# Nanobody design against a helix-turn-helix protein

Target, a helix-turn-helix protein from the Rhizobium/Agrobacterium group: MGHVHRSTLEINMDQIKFEDAPTGAETRTGVSVRIARIAKGYSLEDLAIATGLTEAEILAVEDGLTVDAHHVQRIEHALS

Starting nanobody, numbered sequentially along the chain: QVQLQESGGGLVQAGGSLRLSCAASAASISGLRVGWYRQAPGKERAAAAAAYSDGTTAAADSVKGRFTISRDNAKNTVYLQMNSLKPEDTAVYYCAASPDNGPIYDYWGQGTQVTVSS

This is the structural model for those sequences.
């Protein structure tokens, strides 16, 4: 774990509201990916270059629309 | 903030079609990502489709080819066209909106029930 300052790179998870309905695993994974990308300061273009995916493929993962394990794995690896 | 209201739900037979509307008020959806979510009985809420501010759209693998999301910024409305409906599509459908780069959806509608009978 690096020494990243929370105030500059992190989203406060306590402010997330999902209308109290449970969310599925794909949605939770997608939110975590989006937060991690933002925390690293990556644009969608930066992550597309790093992963070889299109921006649309990345957005689909971040919004919980895809179950493609290869796309998720490549993104998670690039953000690790 | 933007306020969202879904409409167009109802009862439909398997193989049928339905179009849901998400009418926005109090603020423009121009510049916002808008998504459709659904929650079937006993299941967790899952993403179905999204439309981004640049005109890009995407749909979940389970509905690809059957559901099409579209937006009309002039009418401040997003649509979900649902074709070839199956009983497993039975759910409450919610629309949600946020900035494209937001980590989560900030604004949610109240939901509209879609029931697909076999």
């Amino acid at each position: 774990m690096g020494h990243v300052h929370r105030s500059t790179l992190e989203i406060n998870m306590d402010q997330i509201k999902f209308e109290d309905a449970p969310t599925g695993a794909e949605t939770r994974t997608g939110v975590s990916v989006r937060i991690a990308r933002i925390a690293k300061g990556y644009s969608l273009e930066d992550l597309a270059i790093a992963t070889g995916l299109t921006e649309a493929e990345i957005l689909a993962v971040e919004d919980g629309l895809t179950v493609d394990a290869h796309h998720v794995q490549r993104i998670e690896h690039a953000l690790s | 903030q933007v306020q969202l209201q879904e409409s167009g739900g109802g009862l439909v037979q398997a193989g049928g079609s339905l179009r849901l509307s998400c009418a926005a008020s109090a603020a423009s959806i121009s510049g916002l990502r808008v998504g459709w979510y659904r929650q079937a009985p006993g299941k967790e809420r899952a993403a179905a489709a999204a439309a981004y501010s640049d005109g890009t759209t995407a749909a979940a693998d389970s509905v690809k080819g059957r559901f099409t999301i579209s937006r009309d910024n002039a009418k401040n409305t997003v649509y979900l066209q649902m074709n070839s409906l199956k009983p497993e599509d039975t759910a409450v459908y919610y629309c949600a909106a946020s900035p494209d780069n937001g980590p989560i959806y900030d604004y949610w509608g109240q939901g509209t029930q879609v029931t697909v009978s076999s």

All structures and binding outcomes here are computer predictions, not measurements.

1. How would you describe the impact of A50V on binding? Prediction: Negligible, most likely. The binder's A50, in CDR2, only grazes the target's D63 and L65. Valine adds enough bulk to rest against both, but the closer fit brings no clear benefit. The starting design remains the current lead.

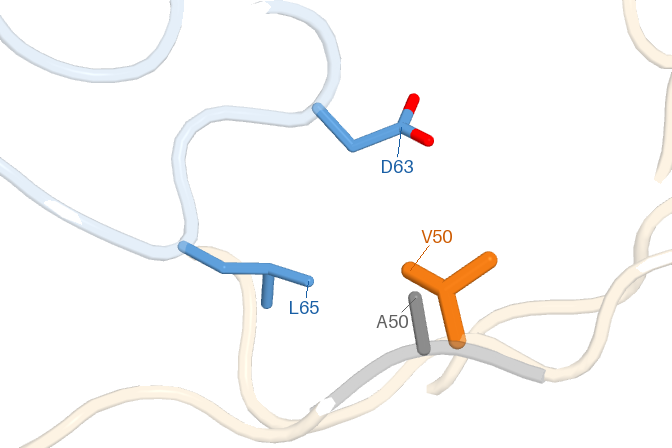
A50V beside the target's D63 and L65, with the old side chain in gray, the new one in orange and target residues in blue. Only one of the repeated predictions is pictured each time, with dashes for its possible hydrogen bonds; the text goes by what most predictions agree on, which may be fewer bonds.

2. Evaluate the effect of R33T on the affinity of the binder for the target. Prediction: Affinity decreases sharply. The binder's R33, in CDR1, forms a salt bridge with the target's D63, despite lying near the target's positively charged R34. With threonine, no reliable binding arrangement emerges. A short, neutral side chain cannot supply that bridge, which probably matters more than relief from the neighboring charge.

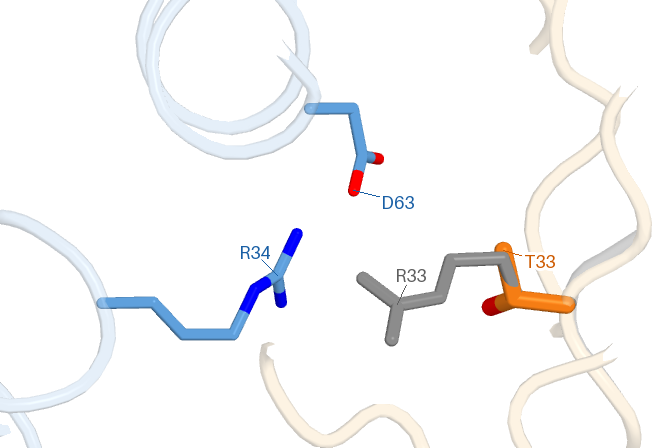
R33T overlaid on the earlier design's pose, with the target's R34 and D63.

3. Is Y52R a gain-of-affinity replacement? Prediction: Yes, affinity improves. The binder's Y52, in CDR2, lies against the target's L59 and D63 and hydrogen-bonds to D63. Arginine gives up D63, keeps L59 and reaches the target's L44, although it approaches the like-charged R37. The binder shifts, settling its A50 against L59 and D63 while its framework loses some contacts with the target's F18 and P22. The gain may come from arginine's long hydrocarbon stem lying along the leucines, or from the new seating overall. This candidate becomes the current lead.

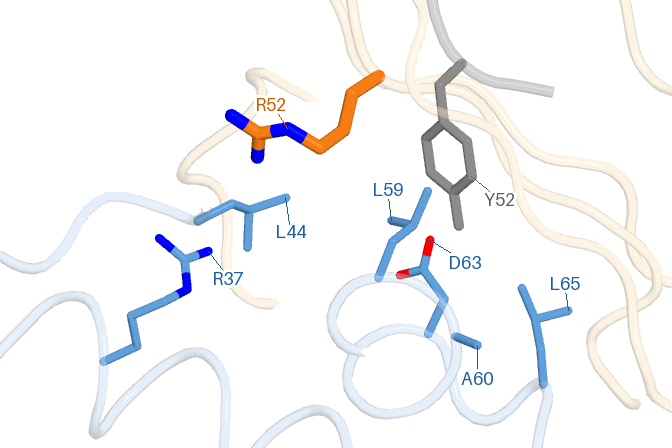
Y52R with the target's R37, L44, L59 and D63.

4. What happens to affinity for the target when A58F is introduced into the binder? Prediction: Affinity falls steeply. The binder's A58, in CDR2, sits against L59 and A60 on a target helix. The phenylalanine candidate has no convincing docked structure, suggesting that an aromatic ring cannot fit where a methyl group does.

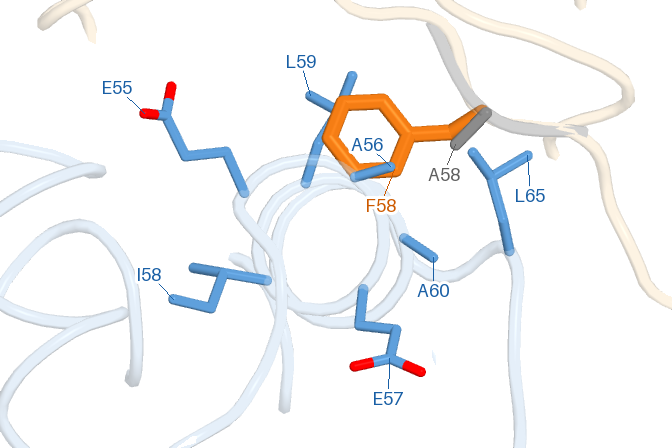
A58F superimposed on the earlier design's pose, near the target's A56, L59, A60 and L65.

5. Tell me whether A50H affects how the binder binds the target. Prediction: It seems to, and binding weakens greatly. In the current lead, the binder's A50 touches the target's L59 and D63. With histidine, the complex can no longer be modelled with confidence. Valine was tolerated in the starting design, so the trouble may be the shape of the rigid ring in this space.

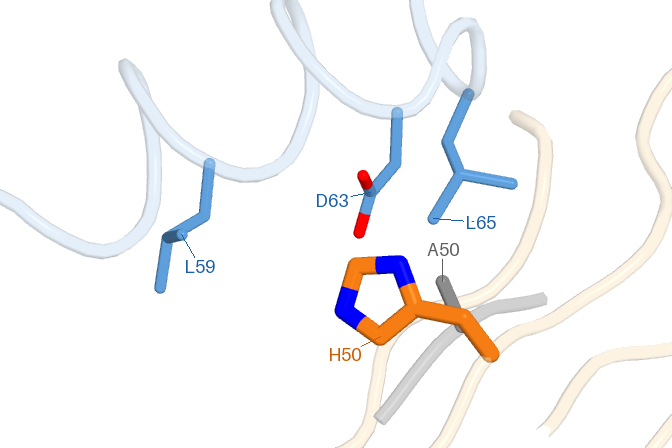
A50H with the target's L59, D63 and L65.

6. How would you describe the impact of A58I on binding? Prediction: Strongly negative, most likely. Isoleucine is nonpolar, like the target's L59 and A60 that the binder's A58 touches, yet it leaves the binder without a dependable placement. Together with phenylalanine, this points to a shortage of room that matching chemistry cannot overcome.

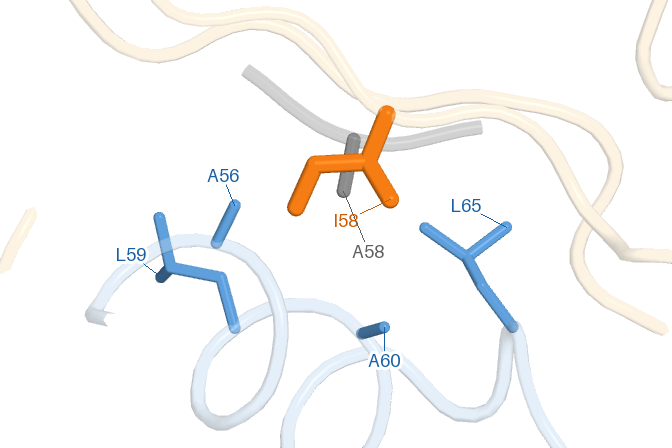
A58I with the target's A56, L59, A60 and L65.

7. Evaluate the effect of Y107E on the affinity of the binder for the target. Prediction: Affinity decreases markedly. The binder's Y107, in CDR3, has no lasting contact with the target, but glutamate there leaves the docking uncertain. The contacts do not explain this. The tyrosine may support the loop's shape, or extra negative charge may be unwelcome.

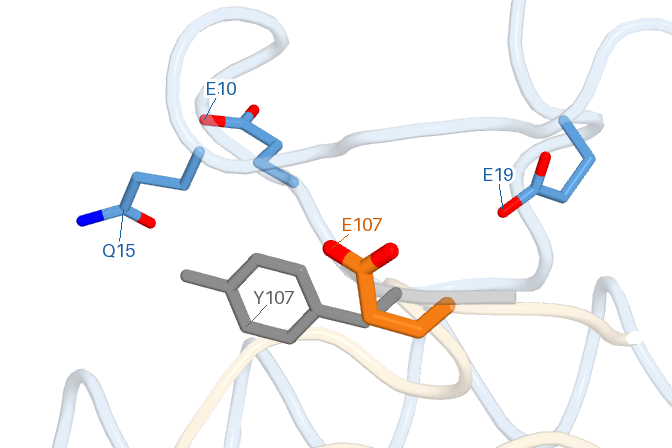
Y107E with the target's E10, Q15 and E19.

8. Is Y105H a gain-of-affinity replacement? Prediction: No, it greatly reduces affinity. In the current lead, the binder's Y105, in CDR3, leans against the target's D63 and hydrogen-bonds to it. Histidine yields no trustworthy complex. Although it can also donate a hydrogen bond, it is shorter and probably cannot place a donor where tyrosine holds its hydroxyl.

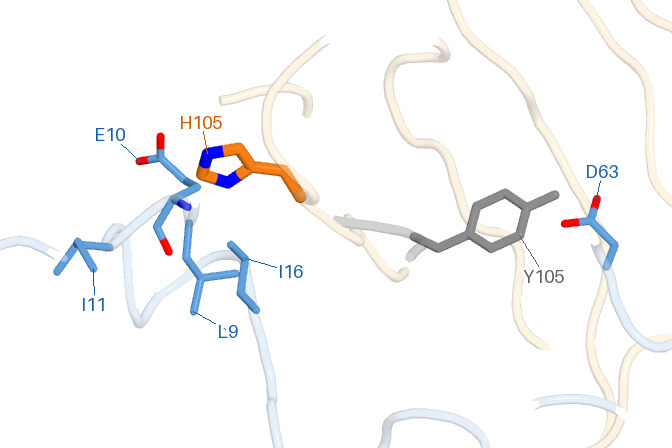
Y105H overlaid on the earlier design's pose, with the target's I11, I16 and D63.

9. What happens to affinity for the target when Y105R is introduced into the binder? Prediction: Affinity falls sharply. Arginine could in principle pair with the target's D63, but no settled binding mode appears. Both replacements suggest that the binder needs tyrosine's particular combination of ring and hydroxyl here.

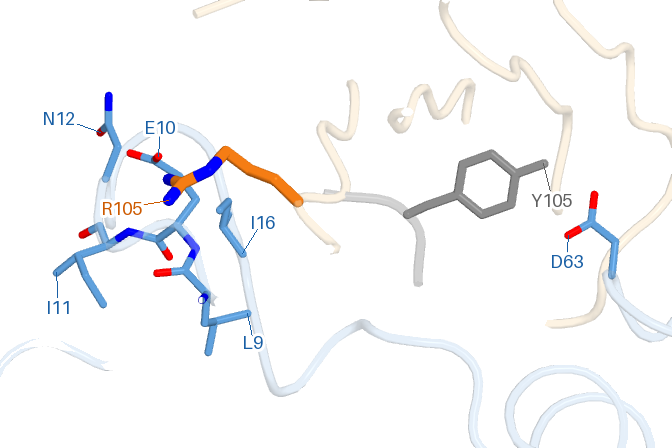
Y105R placed on the earlier design's pose, with the target's I11, N12, I16 and D63.

10. Tell me whether R33D affects how the binder binds the target. Prediction: It seems to, and binding weakens. The binder's R33 bridges to the target's D63 while brushing the like-charged R34. Aspartate switches partners, forming a salt bridge with R34. The binder moves, and its R52 pairs with the target's E62 but also nears R34. These new pairings may be why the loss is milder than with threonine, yet they apparently cannot make up for the bridge to D63.

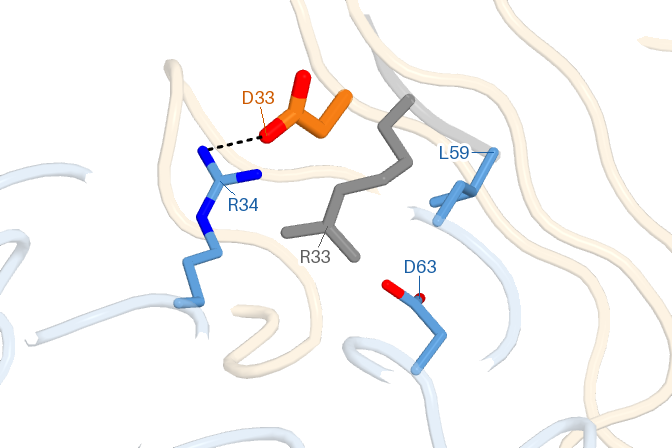
R33D with the target's R34, L59 and D63.

11. How would you describe the impact of A58V on binding? Prediction: Very negative, most likely. Valine is a modest step up from the binder's A58, but it too prevents a credible fit to the target. The gap facing the target's L59 and A60 appears too narrow even for a small branched side chain.

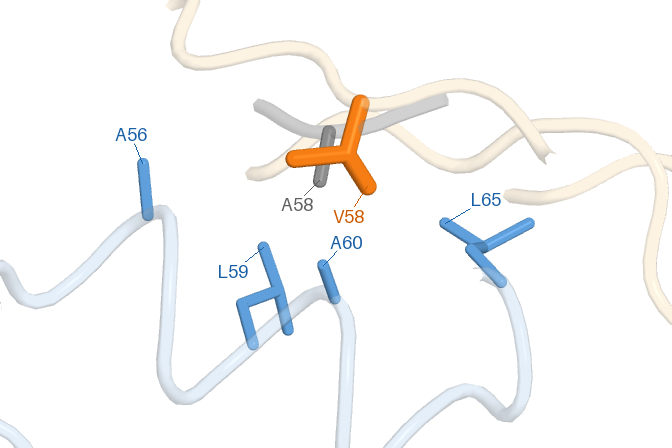
A58V with the target's A56, L59, A60 and L65.

12. Evaluate the effect of T56S on the affinity of the binder for the target. Prediction: Affinity decreases greatly. The binder's T56, in CDR2, nestles against the target's E55, A56 and L59. Serine keeps the hydroxyl and drops the methyl group, and the binder's position becomes uncertain. Nonpolar contact with this helix therefore seems important, though the loss is large for so small a change.

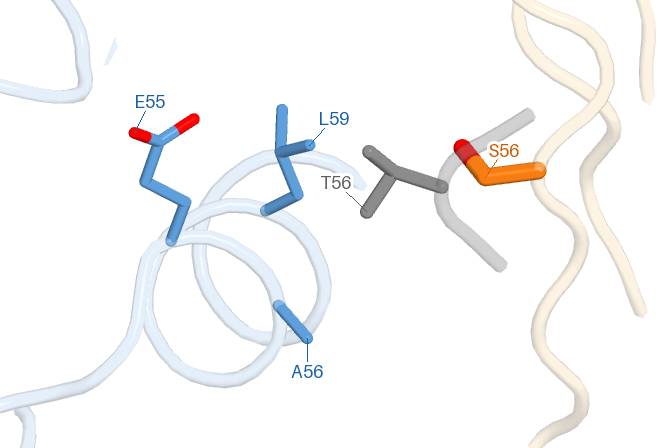
T56S with the target's E55, A56 and L59.

13. Is D106F a gain-of-affinity replacement? Prediction: No, it reduces affinity. The binder's D106, in CDR3, makes no consistent target contact, whereas phenylalanine reaches the target's V31. The binder repositions, gaining framework bonds to the target's G24 and R28, but its A50 leaves the target's L59 and its T56 leaves E55. The new hydrophobic contact plausibly comes at the expense of CDR2's fit.

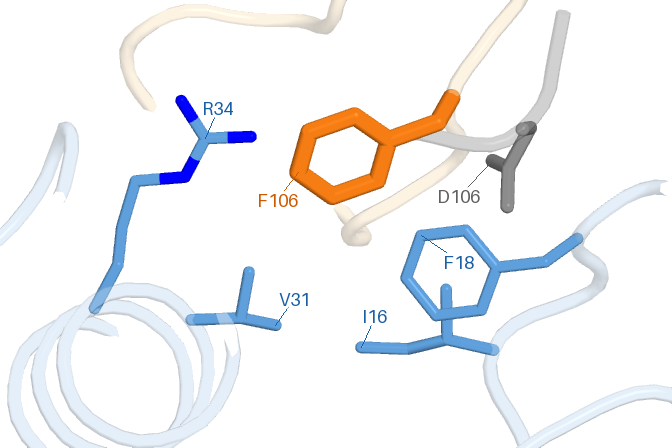
D106F with the target's I16, F18, V31 and R34.

14. What happens to affinity for the target when A50R is introduced into the binder? Prediction: Affinity holds steady. The binder's A50 touches the target's L59 and D63, while arginine lies against D63 and L65 and forms a salt bridge with D63. The binder shifts, its A47 loses the target's L65, and its R52 trades the nearby positive charge of the target's R37 for that of R34. Gains and losses may cancel. Since flexible arginine is tolerated, size alone cannot explain the histidine result. The current lead keeps A50.

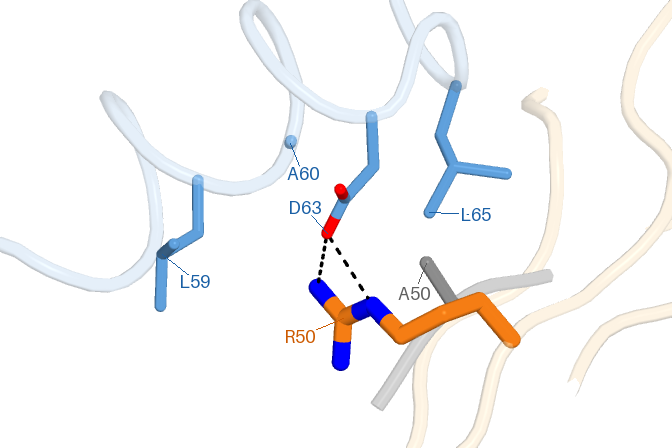
A50R with the target's L59, A60, D63 and L65.

15. Tell me whether P103I affects how the binder binds the target. Prediction: It seems to, and binding improves. The binder's P103, in CDR3, touches only the target's I35. Isoleucine keeps that contact, extends to the target's I11 and R34, and hydrogen-bonds to R34 through its backbone. Elsewhere, the binder's I104 loses the target's V31, and its T56 gains a hydrogen bond to the target's E55. Fuller coverage of the nonpolar surface around I35 is a likely reason for the gain. The current lead now carries Y52R/P103I.

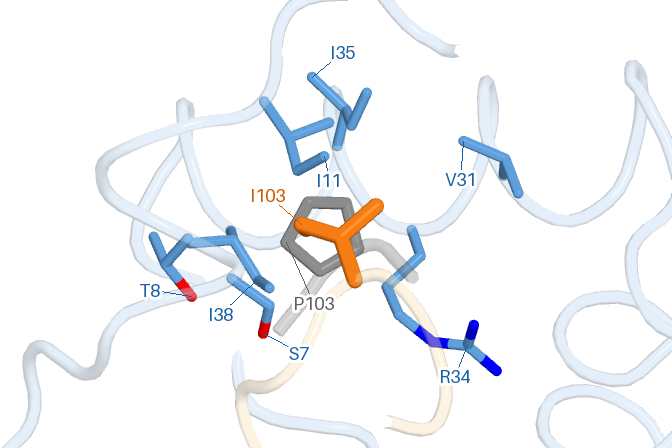
P103I with the target's I11, V31, R34, I35 and I38.

16. How would you describe the impact of R52Y on binding? Prediction: Negative, most likely. Restoring tyrosine to the binder recovers the hydrogen bond to the target's D63 and removes the like-charge approach to R37, but forfeits L44. The binder shifts, and its A50 loses the target's L59. Arginine is thus preferred with either residue at binder position 103, probably for its reach and the seating that accompanies it.

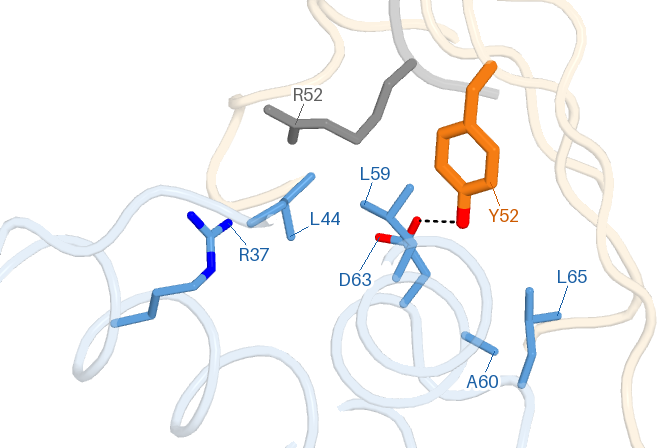
R52Y with the target's R37, L44, L59 and D63.

17. Evaluate the effect of A58F on affinity for the target, now that the binder carries P103I. Prediction: Affinity decreases sharply. The binder's A58 still rests on the target's L59 and A60, and phenylalanine again gives no believable complex. The change in CDR3 does not appear to have opened any room here.

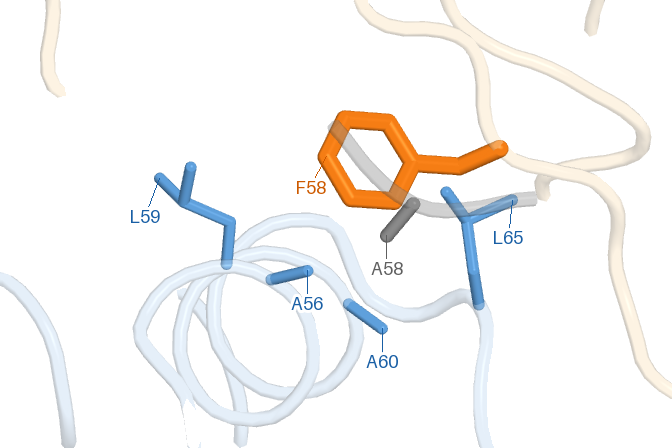
A58F with the target's A56, L59, A60 and L65.

18. Is T56I a gain-of-affinity replacement? Prediction: Yes, affinity improves. The binder's T56 contacts the target's E55, A56 and L59 and hydrogen-bonds to E55. Isoleucine keeps the same neighbors without that bond, and backbone hydrogen bonds involving the target's T23 and E26 also disappear. With serine far worse than threonine and isoleucine better, this position seems to reward nonpolar bulk over a hydroxyl. This candidate becomes the current lead.

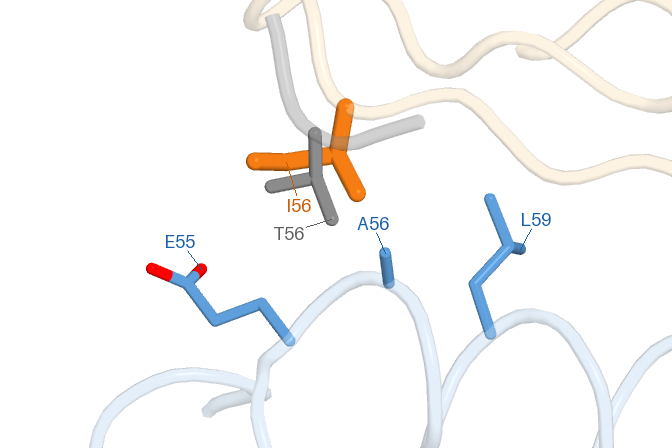
T56I with the target's E55, A56 and L59.

The best design overall carries Y52R/T56I/P103I. It has a confidently modelled interface and is predicted to bind far better than the starting nanobody.

Final sequence: QVQLQESGGGLVQAGGSLRLSCAASAASISGLRVGWYRQAPGKERAAAAAARSDGITAAADSVKGRFTISRDNAKNTVYLQMNSLKPEDTAVYYCAASPDNGIIYDYWGQGTQVTVSS

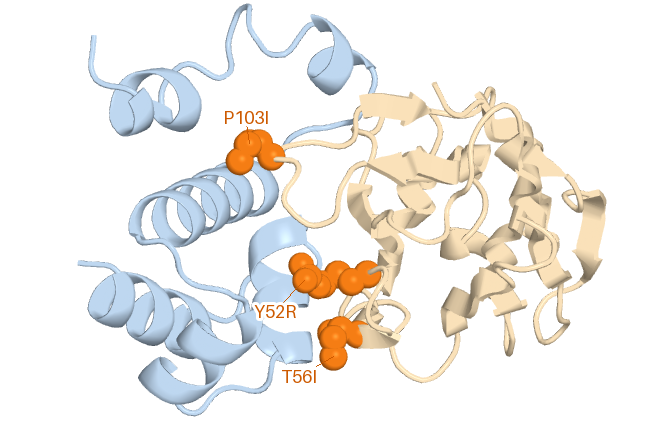
The whole final complex, with the target in pale blue, the binder in pale orange and the side chains that differ from the start as orange spheres.

For this target, the predictions favor a close CDR2 fit around the target's L59. Binder position 52 does better with a long arginine that reaches the target's L44, position 56 with a branched nonpolar side chain, and position 58 with a small alanine. Alanine suffices at binder position 50, where valine and arginine add nothing evident.

The predictions also favor keeping the binder's R33 and Y105, which hold the target's D63 by a salt bridge and a hydrogen bond, and placing isoleucine at binder position 103 against the target's R34 and I35. The binder's N101 contacts the target's R37 and I38, and its framework meets the target's loops around P22 and L65, though these contacts go untested.

In the binder, the predictions argue against enlarging A58, shrinking position 56, putting histidine at 50, or replacing R33 or Y105. They also disfavor D106F and Y107E, although neither original residue steadily touches the target. An added salt bridge or hydrophobic contact seems to help little if it unsettles the fit around the target's L59 and D63.